Student: What is the target?

Tutor: It is dTDP-4-dehydrorhamnose reductase from Gammaproteobacteria, possibly just one domain. The site spans helices, a strand and neighbouring loops.

Student: The target sequence is MRACLGDQASIIRTAWVYSQHGNNFVKTMLRLMREKDQLGVVYDQVGSPTWARGLAETVWLLAEKMASDMGDVSEKIGSKSQTPIYHWTDAGVASWYDFAVAIQEIALEQGLLDKKIPIYPIPASAYPTPAKRPSYSVLDKTSIETATGVQPQHWRSALIEAVKGISL

Our starting nanobody is QVQLAESGGGLVQPGGSLRLSCSASGGISDFDTVGWYRQAPGKQRELVASIDMDRYGTTNYADSVKGRFTISRDNVEKRVYLEMNNLKPEDTAVYYCNAFLWGLFYWGQGTQVTVSS

Computed backbone of the complex, before any changes:
């Protein structure tokens, strides 16, 4: 994701983004949990699930910081030869399997699902592909936390809030 | 529900060529990885070729098919192809399209390829 202000830009790298809208892992899991009697989900690929709302709020705060800094240093406007790169995700770590299990638990508690199905952990190697996917995709958020003063919410807490706004 | 559909199988003589095609009901470009697997009678299913669906389109091939088979994607027709050239009897198998997205594997029903005199 990119945050832009005039001719200035910053890059925000993120991972495992989901929202209440559109096609994403959370909505896919909820649909499958209504349709299927069981699911197998990969357990040995890990990352940080990231709610799009928290990401959008962080992008806004970074844009405000960039505007404040540009107003204070007019000579620096012409020396923007490198685009800063930041990393943002929600806090914590999950495999796809853990993420799926949490989605079911939260949706059952909130009444969005009316049945529980078995979710089985499967290794990625059960169906090996030669594509090299990272088994560990947890990002270091220190620079954006320093720049904005914001610490991320834990991914499960964000998911609880996100599921409240989902229509099935 | 996403469904994968294969086409292009058939009977061919040794040294011949076939082109397999794979499509998905929701769009093949939405997956992280698409690939072809094959299963010969009495053998386990094995990877033949795969392609990443990102902007780089990185491909990979089993050693047994390198130089003879080519996997490719067509974003206009929304298909993934396997071009199979210089076919040998040992290439005889059911060929399956496979896709991976968000910790989930999807499989087609398979298409038969037979290489025989």
């Amino acid at each position: 994701m990119r945050a832009c202000l005039g001719d200035q830009a910053s890059i925000i790298r993120t991972a495992w983004v989901y929202s209440q809208h559109g096609n994403n892992f959370v909505k896919t899991m909820l649909r499958l949990m209504r349709e299927k009697d069981q699911l197998g989900v990969v357990y040995d690929q890990v990352g940080s699930p990231t709610w799009a709302r928290g990401l959008a709020e962080t992008v806004w705060l970074l844009a405000e910081k960039m505007a404040s800094d540009m107003g204070d240093v007019s000579e620096k406007i012409g020396s923007k030869s490198q685009t800063p790169i930041y990393h943002w995700t929600d806090a914590g770590v999950a495999s796809w399997y853990d993420f799926a299990v949490a989605i079911q638990e939260i949706a059952l508690e909130q009444g969005l699902l009316d049945k529980k199905i078995p979710i089985y952990p499967i290794p990625a190697s059960a169906y090996p592909t030669p594509a090299k996917r990272p088994s560990y995709s947890v990002l270091d958020k220190t620079s954006i936390e320093t720049a904005t003063g914001v610490q991320p919410q834990h991914w499960r807490s964000a998911l609880i809030e996100a599921v409240k706004g989902i229509s099935l | 529900q996403v469904q994968l559909a294969e086409s292009g199988g058939g009977l061919v003589q040794p040294g011949g060529s076939l082109r397999l095609s794979c499509s998905a009901s929701g769009g093949i470009s939405d997956f992280d990885t698409v690939g072809w697997y094959r299963q010969a009678p009495g053998k386990q299913r094995e990877l033949v070729a795969s392609i990443d669906m990102d902007r780089y389109g990185t491909t990979n091939y089993a050693d047994s098919v390198k130089g003879r088979f080519t996997i490719s994607r067509d974003n206009v027709e929304k298909r993934v192809y396997l071009e199979m050239n210089n076919l040998k009897p040992e290439d005889t198998a059911v060929y399956y399209c496979n896709a991976f997205l968000w910790g989930l594997f999807y499989w087609g029903q398979g298409t038969q390829v037979t290489v025989s005199s």

Tutor: Numbering is sequential along each chain, not by an antibody scheme. All structures and binding effects here are computed, not measured. Each candidate adds mutations to the template, the best nanobody so far.

Student: What does Thr33Val + Asp52Glu + Phe100Tyr do, with one mutation in each CDR?

Tutor: The start has no reliable pose, hence no contacts to compare. This candidate is predicted to stabilize the complex and becomes the template. Tyr100 hydrogen-bonds to target Gln45, which phenylalanine's side chain cannot do. Glu52 rests on target Ala131, while Val33 grazes Thr129, Ala131 and Arg133. Any of the three may contribute.

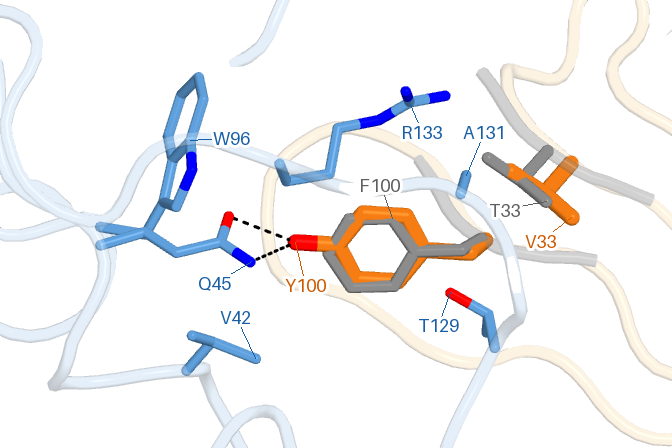
Phe100Tyr and Thr33Val near target Gln45 and Arg133, with old side chains gray, new ones orange and target residues blue. Each close-up shows one of several predicted models, with close polar atoms joined by dashes; the text counts only contacts that most of the models share.

Student: And Val33Thr + Trp102Tyr + Leu104Ile?

Tutor: Besides Val33's light contacts, CDR3's Trp102 lies against target Asn23, Asn24, Phe25 and Trp96, and Leu104 against Met29. The modelled interaction gets weaker. Thr33 hydrogen-bonds to target Arg133, Tyr100 also meets Arg133, and Ile104 adds Val41. But the smaller Tyr102 loses both asparagines, which may outweigh those gains.

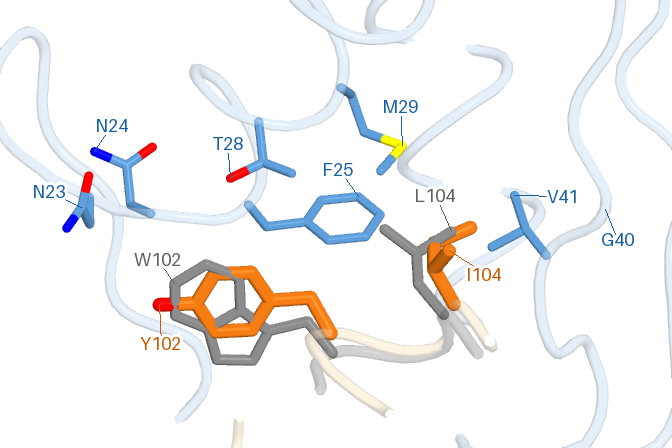
Trp102Tyr and Leu104Ile beside target Asn23, Asn24, Phe25 and Met29.

Student: What about Glu52Leu + Trp102Phe + Gly103Asn?

Tutor: Glu52 touches target Ala131, Trp102 covers its four-residue patch, and Gly103 makes a backbone-to-backbone hydrogen bond with target Val42. The modelled interaction gets much weaker, leaving no trustworthy pose. A side chain at 103 might crowd that backbone pairing, though the other mutations could matter too.

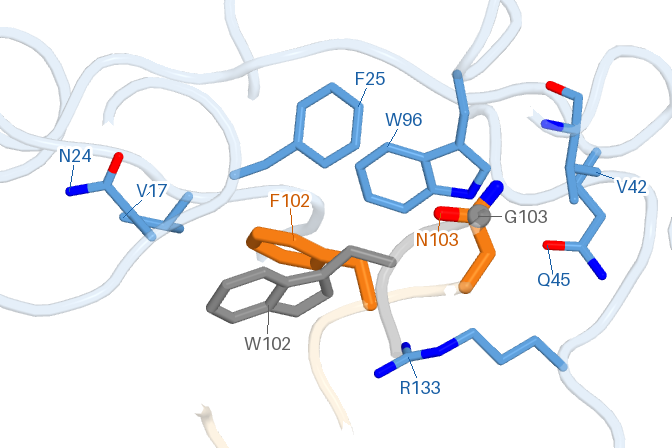
Trp102Phe and Gly103Asn near target Phe25, Val42 and Trp96.

Student: How does Asp32Asn + Trp102Val + Phe105Tyr fare?

Tutor: Asp32 brushes target Arg133, Trp102 meets Phe25 and Trp96, and Phe105 leans on Ile122 and Tyr127. The set is predicted to destabilize the complex severely, and no clear pose emerges. Valine probably cannot replace tryptophan's broad ring surface.

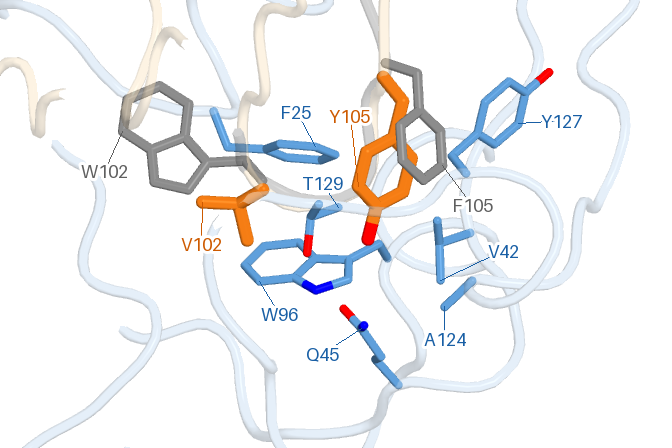
Phe105Tyr and Trp102Val near target Phe25, Trp96 and Tyr127.

Student: Suppose we take Gly103Lys + Leu104Ser?

Tutor: Those CDR3 residues contact target Val42 and Met29, respectively. A far weaker modelled interaction follows, without a dependable pose. Lysine may obstruct the backbone pairing, while serine gives up a hydrophobic contact.

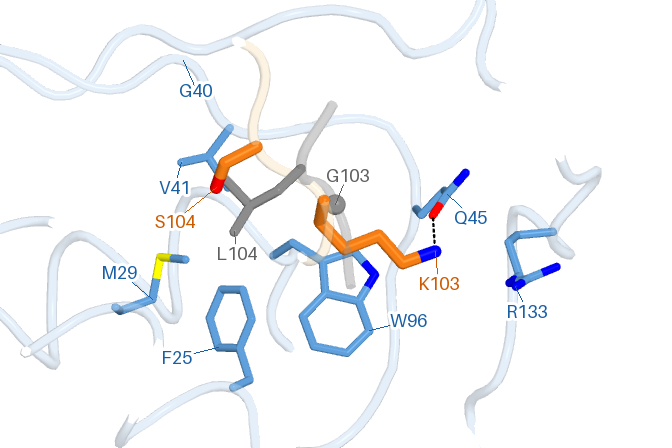
Gly103Lys and Leu104Ser near target Met29, Gly40 and Val41.

Student: What happens with Ser29Phe + Thr58Ile + Leu104Phe?

Tutor: Ser29 in CDR1 and Thr58 in CDR2 make no lasting contact; Leu104 touches only target Met29. The modelled interaction gets stronger, giving a new template. Phe104 reaches target Met29, Leu32, Leu39 and Gly40, and Ile58 meets Pro130, while Phe29 stays uninvolved. Added hydrophobic packing plausibly outweighs a lost hydrogen bond from nanobody Tyr37 to the backbone of target Pro128.

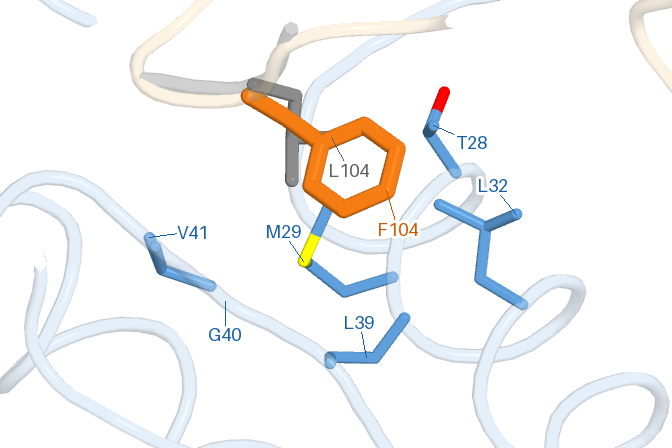
Leu104Phe among target Met29, Leu32, Leu39 and Gly40.

Student: And Glu52Asp + Phe104Leu?

Tutor: Phe104 has those four partners. Glu52 now packs against target Pro130 and Ala131, hydrogen-bonds to Ala131's backbone and forms a salt bridge with Arg133. The pair is predicted to destabilize the complex. Asp52 only skims Arg133, Leu104 keeps just Met29, and Ile58 leaves Pro130. Both replacements seem to lack reach.

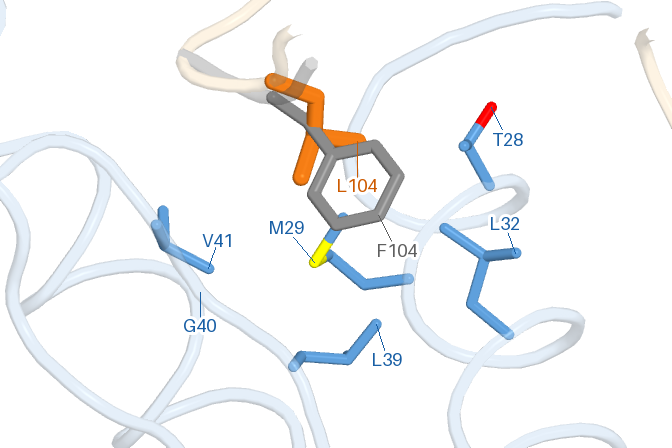
Phe104Leu beside target Met29, Leu32 and Leu39.

Student: Where does Asp32Ser + Ile58Trp + Gly103Asp lead?

Tutor: Asp32 is at the edge of target Arg133, Ile58 sits on Pro130, and Gly103 pairs with Val42. The modelled interaction weakens sharply, and the pose becomes uncertain. Crowding at 103 is again plausible, as is excess bulk at 58.

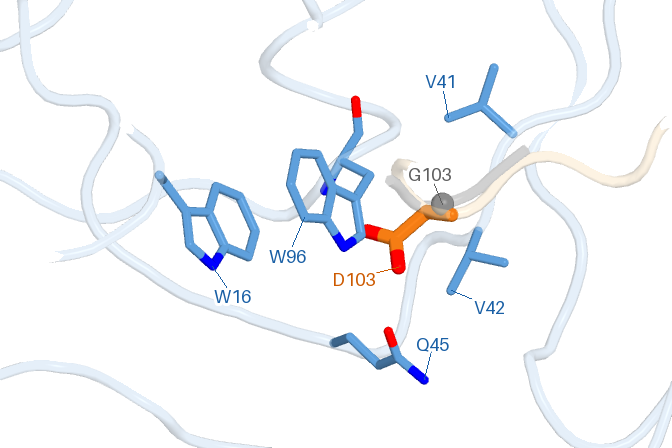
Gly103Asp laid onto the template's pose, near target Val42, Gln45 and Trp96.

Student: How about Val33Thr + Glu52Thr + Trp102Phe?

Tutor: Val33 packs against target Thr129, Glu52 bonds with Ala131 and Arg133, and Trp102 spans its usual patch. Marked destabilization is predicted. Thr33 keeps Thr129, but Thr52 retains only packing and Phe102 loses target Asn23 and Asn24. Hydrophobic contact alone seems insufficient at 52 and 102.

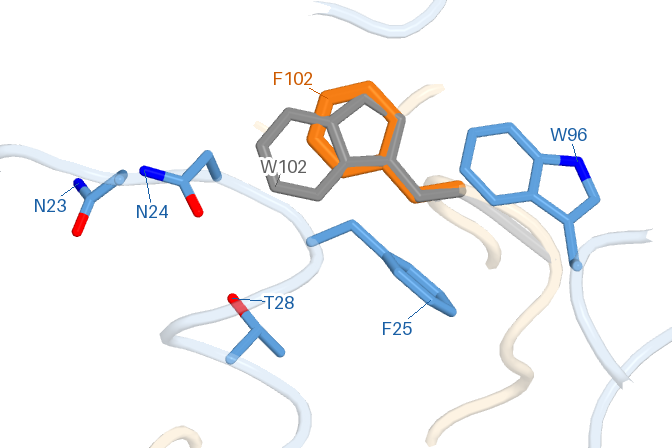
Trp102Phe beside target Asn23, Asn24, Phe25 and Trp96.

Student: What of Ile58Ala + Thr59Asn + Tyr100Asp?

Tutor: Ile58 rests on target Pro130, Thr59 grazes it, and Tyr100 hydrogen-bonds to Gln45. The modelled interaction is much weaker, with no convincing pose. Shortening 58 and 100 probably removes support from two regions at once.

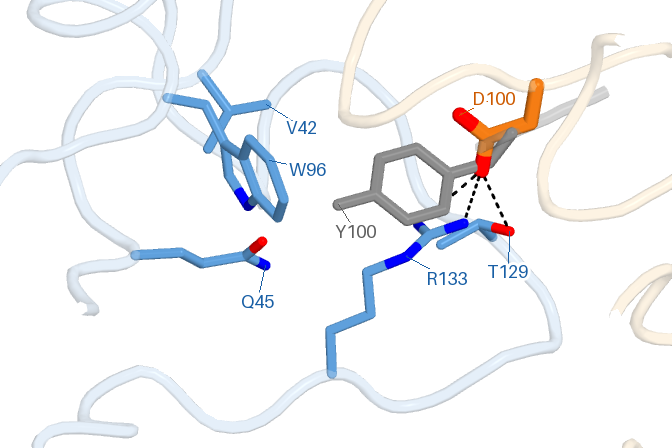
Tyr100Asp near target Gln45, Trp96 and Arg133.

Student: And Ser50Ala + Leu101Arg?

Tutor: CDR2's Ser50 touches target Pro130, whereas CDR3's Leu101 has no consistent partner. These mutations are predicted to stabilize the complex, so they join the template. Ala50 still touches Pro130, and Arg101 finds no regular partner. Alanine may suit the nonpolar proline ring, but the contacts don't explain the gain.

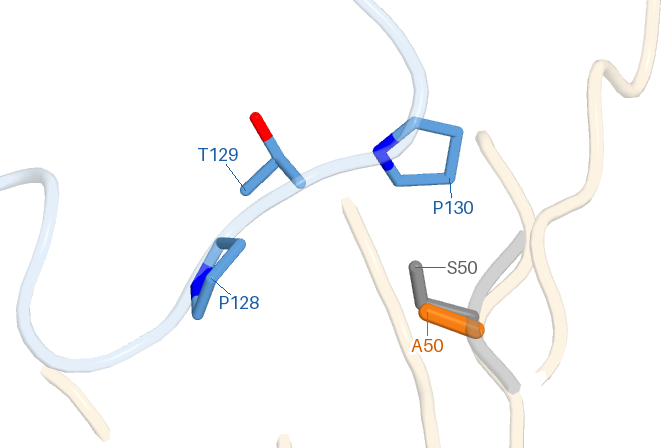
Ser50Ala beside target Pro128, Thr129 and Pro130.

Student: What does Ile51Phe + Trp102Ile do?

Tutor: Ile51 makes slight contact with target Pro130; Trp102 lies on Phe25, Trp96 and both asparagines. Severe destabilization is predicted, with no settled pose. Every replacement of Trp102 so far accompanies a loss, suggesting its large ring matters, although none changes it alone.

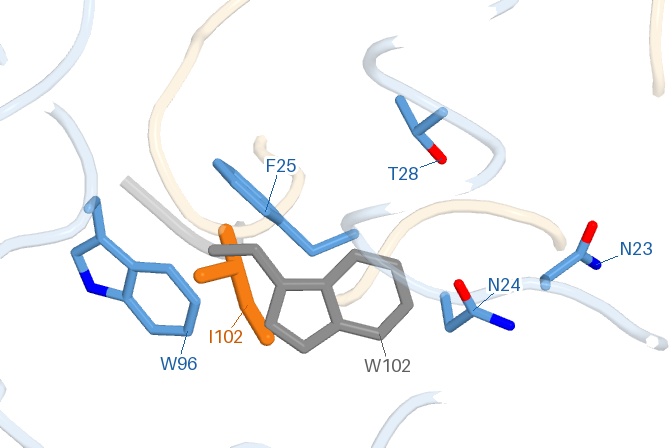
Trp102Ile near target Asn24, Phe25 and Trp96.

Student: How does Val33Thr + Ile58Thr + Phe104Leu compare?

Tutor: Their target partners are Thr129 for Val33, Pro130 for Ile58, and Met29, Leu32 and Leu39 for Phe104. The modelled interaction gets weaker. Both threonines keep those contacts, and Thr33 adds a hydrogen bond to target Arg133. Leu104 loses both target leucines, a likely cost.

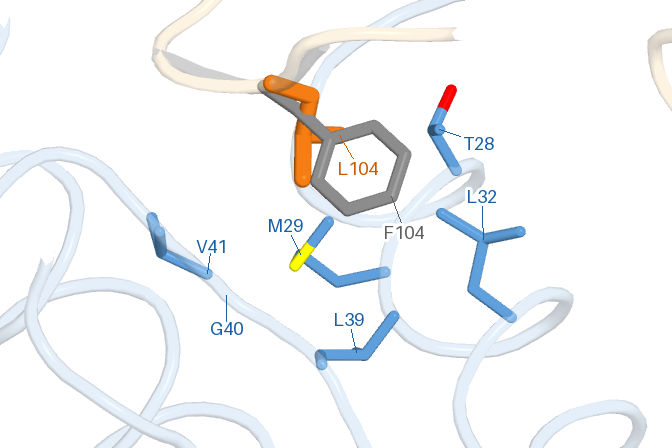
Phe104Leu near target Met29, Leu32 and Leu39.

Student: And just Val33Thr + Phe104Leu, from those same contacts?

Tutor: This too is predicted to destabilize the complex, so the loss doesn't require Ile58Thr. Thr33 again bonds to target Arg133, and Leu104 keeps only Met29. The extra hydrogen bond apparently cannot offset the lost packing.

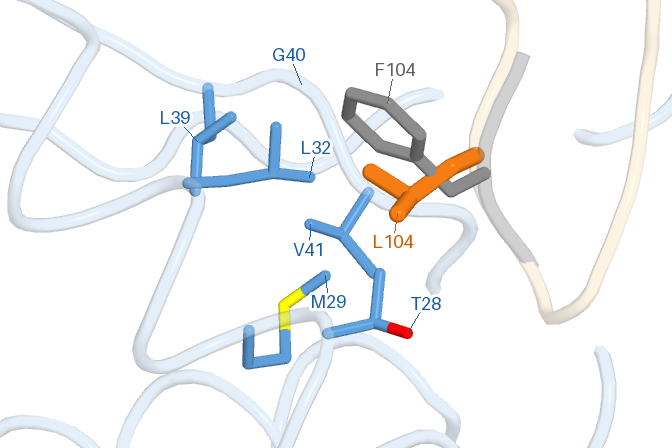
Phe104Leu facing target Met29, Leu32, Leu39 and Val41.

Student: What about Glu52Lys + Gly103Ala + Phe104Leu?

Tutor: Glu52 holds the salt bridge to target Arg133, Gly103 pairs with Val42, and Phe104 covers the hydrophobic patch. The modelled interaction gets far weaker, and no reliable pose remains. Lysine would put like charges together, and even alanine might crowd position 103, but the effects can't be separated.

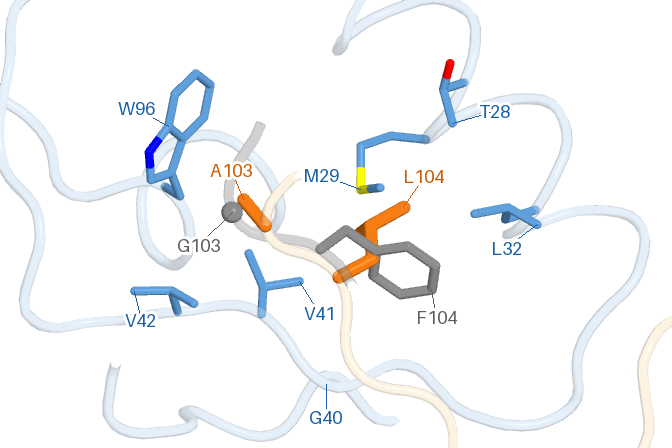
Phe104Leu and Gly103Ala near target Met29, Leu32 and Val42.

Student: What happens with Phe104Tyr + Phe105Gly?

Tutor: Phe104 contacts target Met29, Leu32 and Leu39, and Phe105 contacts Ile122 and Tyr127. The pair is predicted to stabilize the complex and is carried forward. Tyr104 keeps all three partners, while Gly105 hardly touches Tyr127. Nanobody Asn98 and Tyr100 now pack against target Tyr127, and Leu47 against Pro128. Nanobody Tyr37 leaves Tyr127, and Tyr100 loses its bond to Gln45. Removing the ring at 105 may let this target loop settle differently, though the new hydroxyl could also contribute.

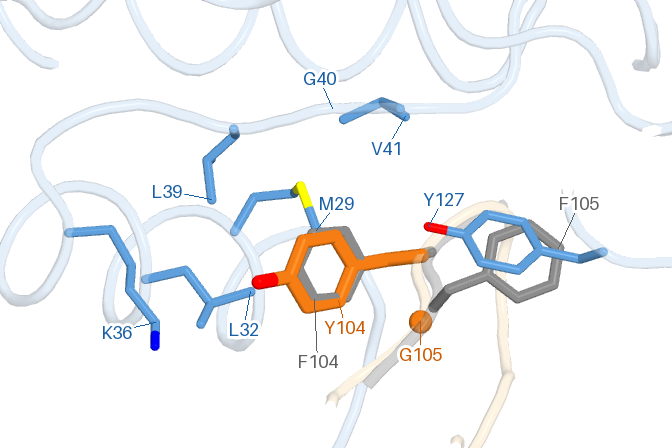
Phe104Tyr and Phe105Gly near target Met29, Leu32, Leu39 and Tyr127.

Student: And Val33Ile + Tyr104Phe + Gly105Ser?

Tutor: Val33 sits on target Thr129, Tyr104 covers the hydrophobic patch, and Gly105 skims Tyr127. The modelled interaction weakens greatly, without a credible pose. Phe104 is compatible with earlier templates, so added bulk at 33 or 105 seems the likelier cause.

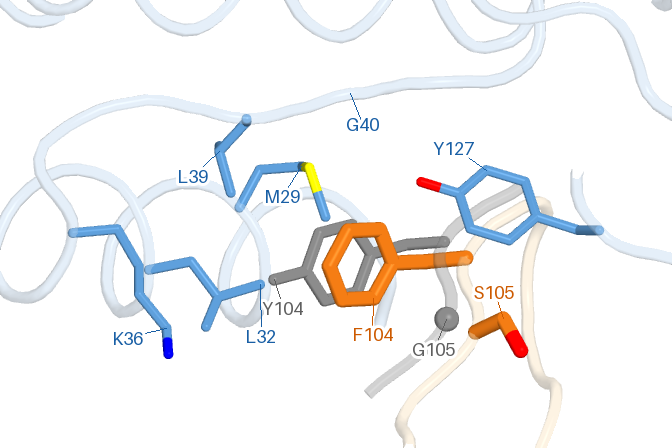
Tyr104Phe and Gly105Ser near target Leu32, Leu39 and Tyr127.

Student: Which design is best overall?

Tutor: The template from Phe104Tyr + Phe105Gly. It has a confident interface and a far stronger modelled interaction than the start.

Its sequence is QVQLAESGGGLVQPGGSLRLSCSASGGIFDFDVVGWYRQAPGKQRELVAAIEMDRYGITNYADSVKGRFTISRDNVEKRVYLEMNNLKPEDTAVYYCNAYRWGYGYWGQGTQVTVSS

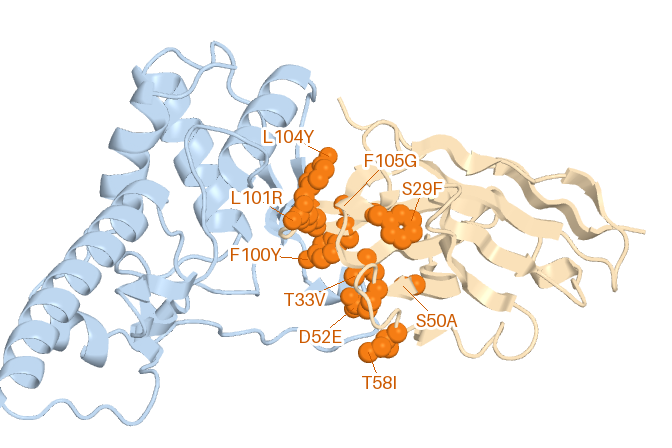
The whole final complex, target pale blue and nanobody pale orange, with side chains that differ from the start as orange spheres.

Student: So what does this target want from a binder?

Tutor: In CDR3, the predictions favor tryptophan at 102 across target Asn23, Asn24, Phe25 and Trp96, glycine at 103 pairing with Val42's backbone, and an aromatic ring at 104 on Met29, Leu32 and Leu39. Tyr104 works together with Gly105, with Asn98, Tyr100 and framework Trp107 against target Tyr127.

In CDR2, they favor glutamate at 52, long enough to bond with target Ala131 and Arg133, and nonpolar Ala50 and Ile58 around Pro130. CDR1's Val33 suits target Thr129.

They argue against shrinking 102 or 104, adding a side chain at 103, and shortening Glu52 or changing its charge. Since the mutations come in groups, these preferences remain inferences.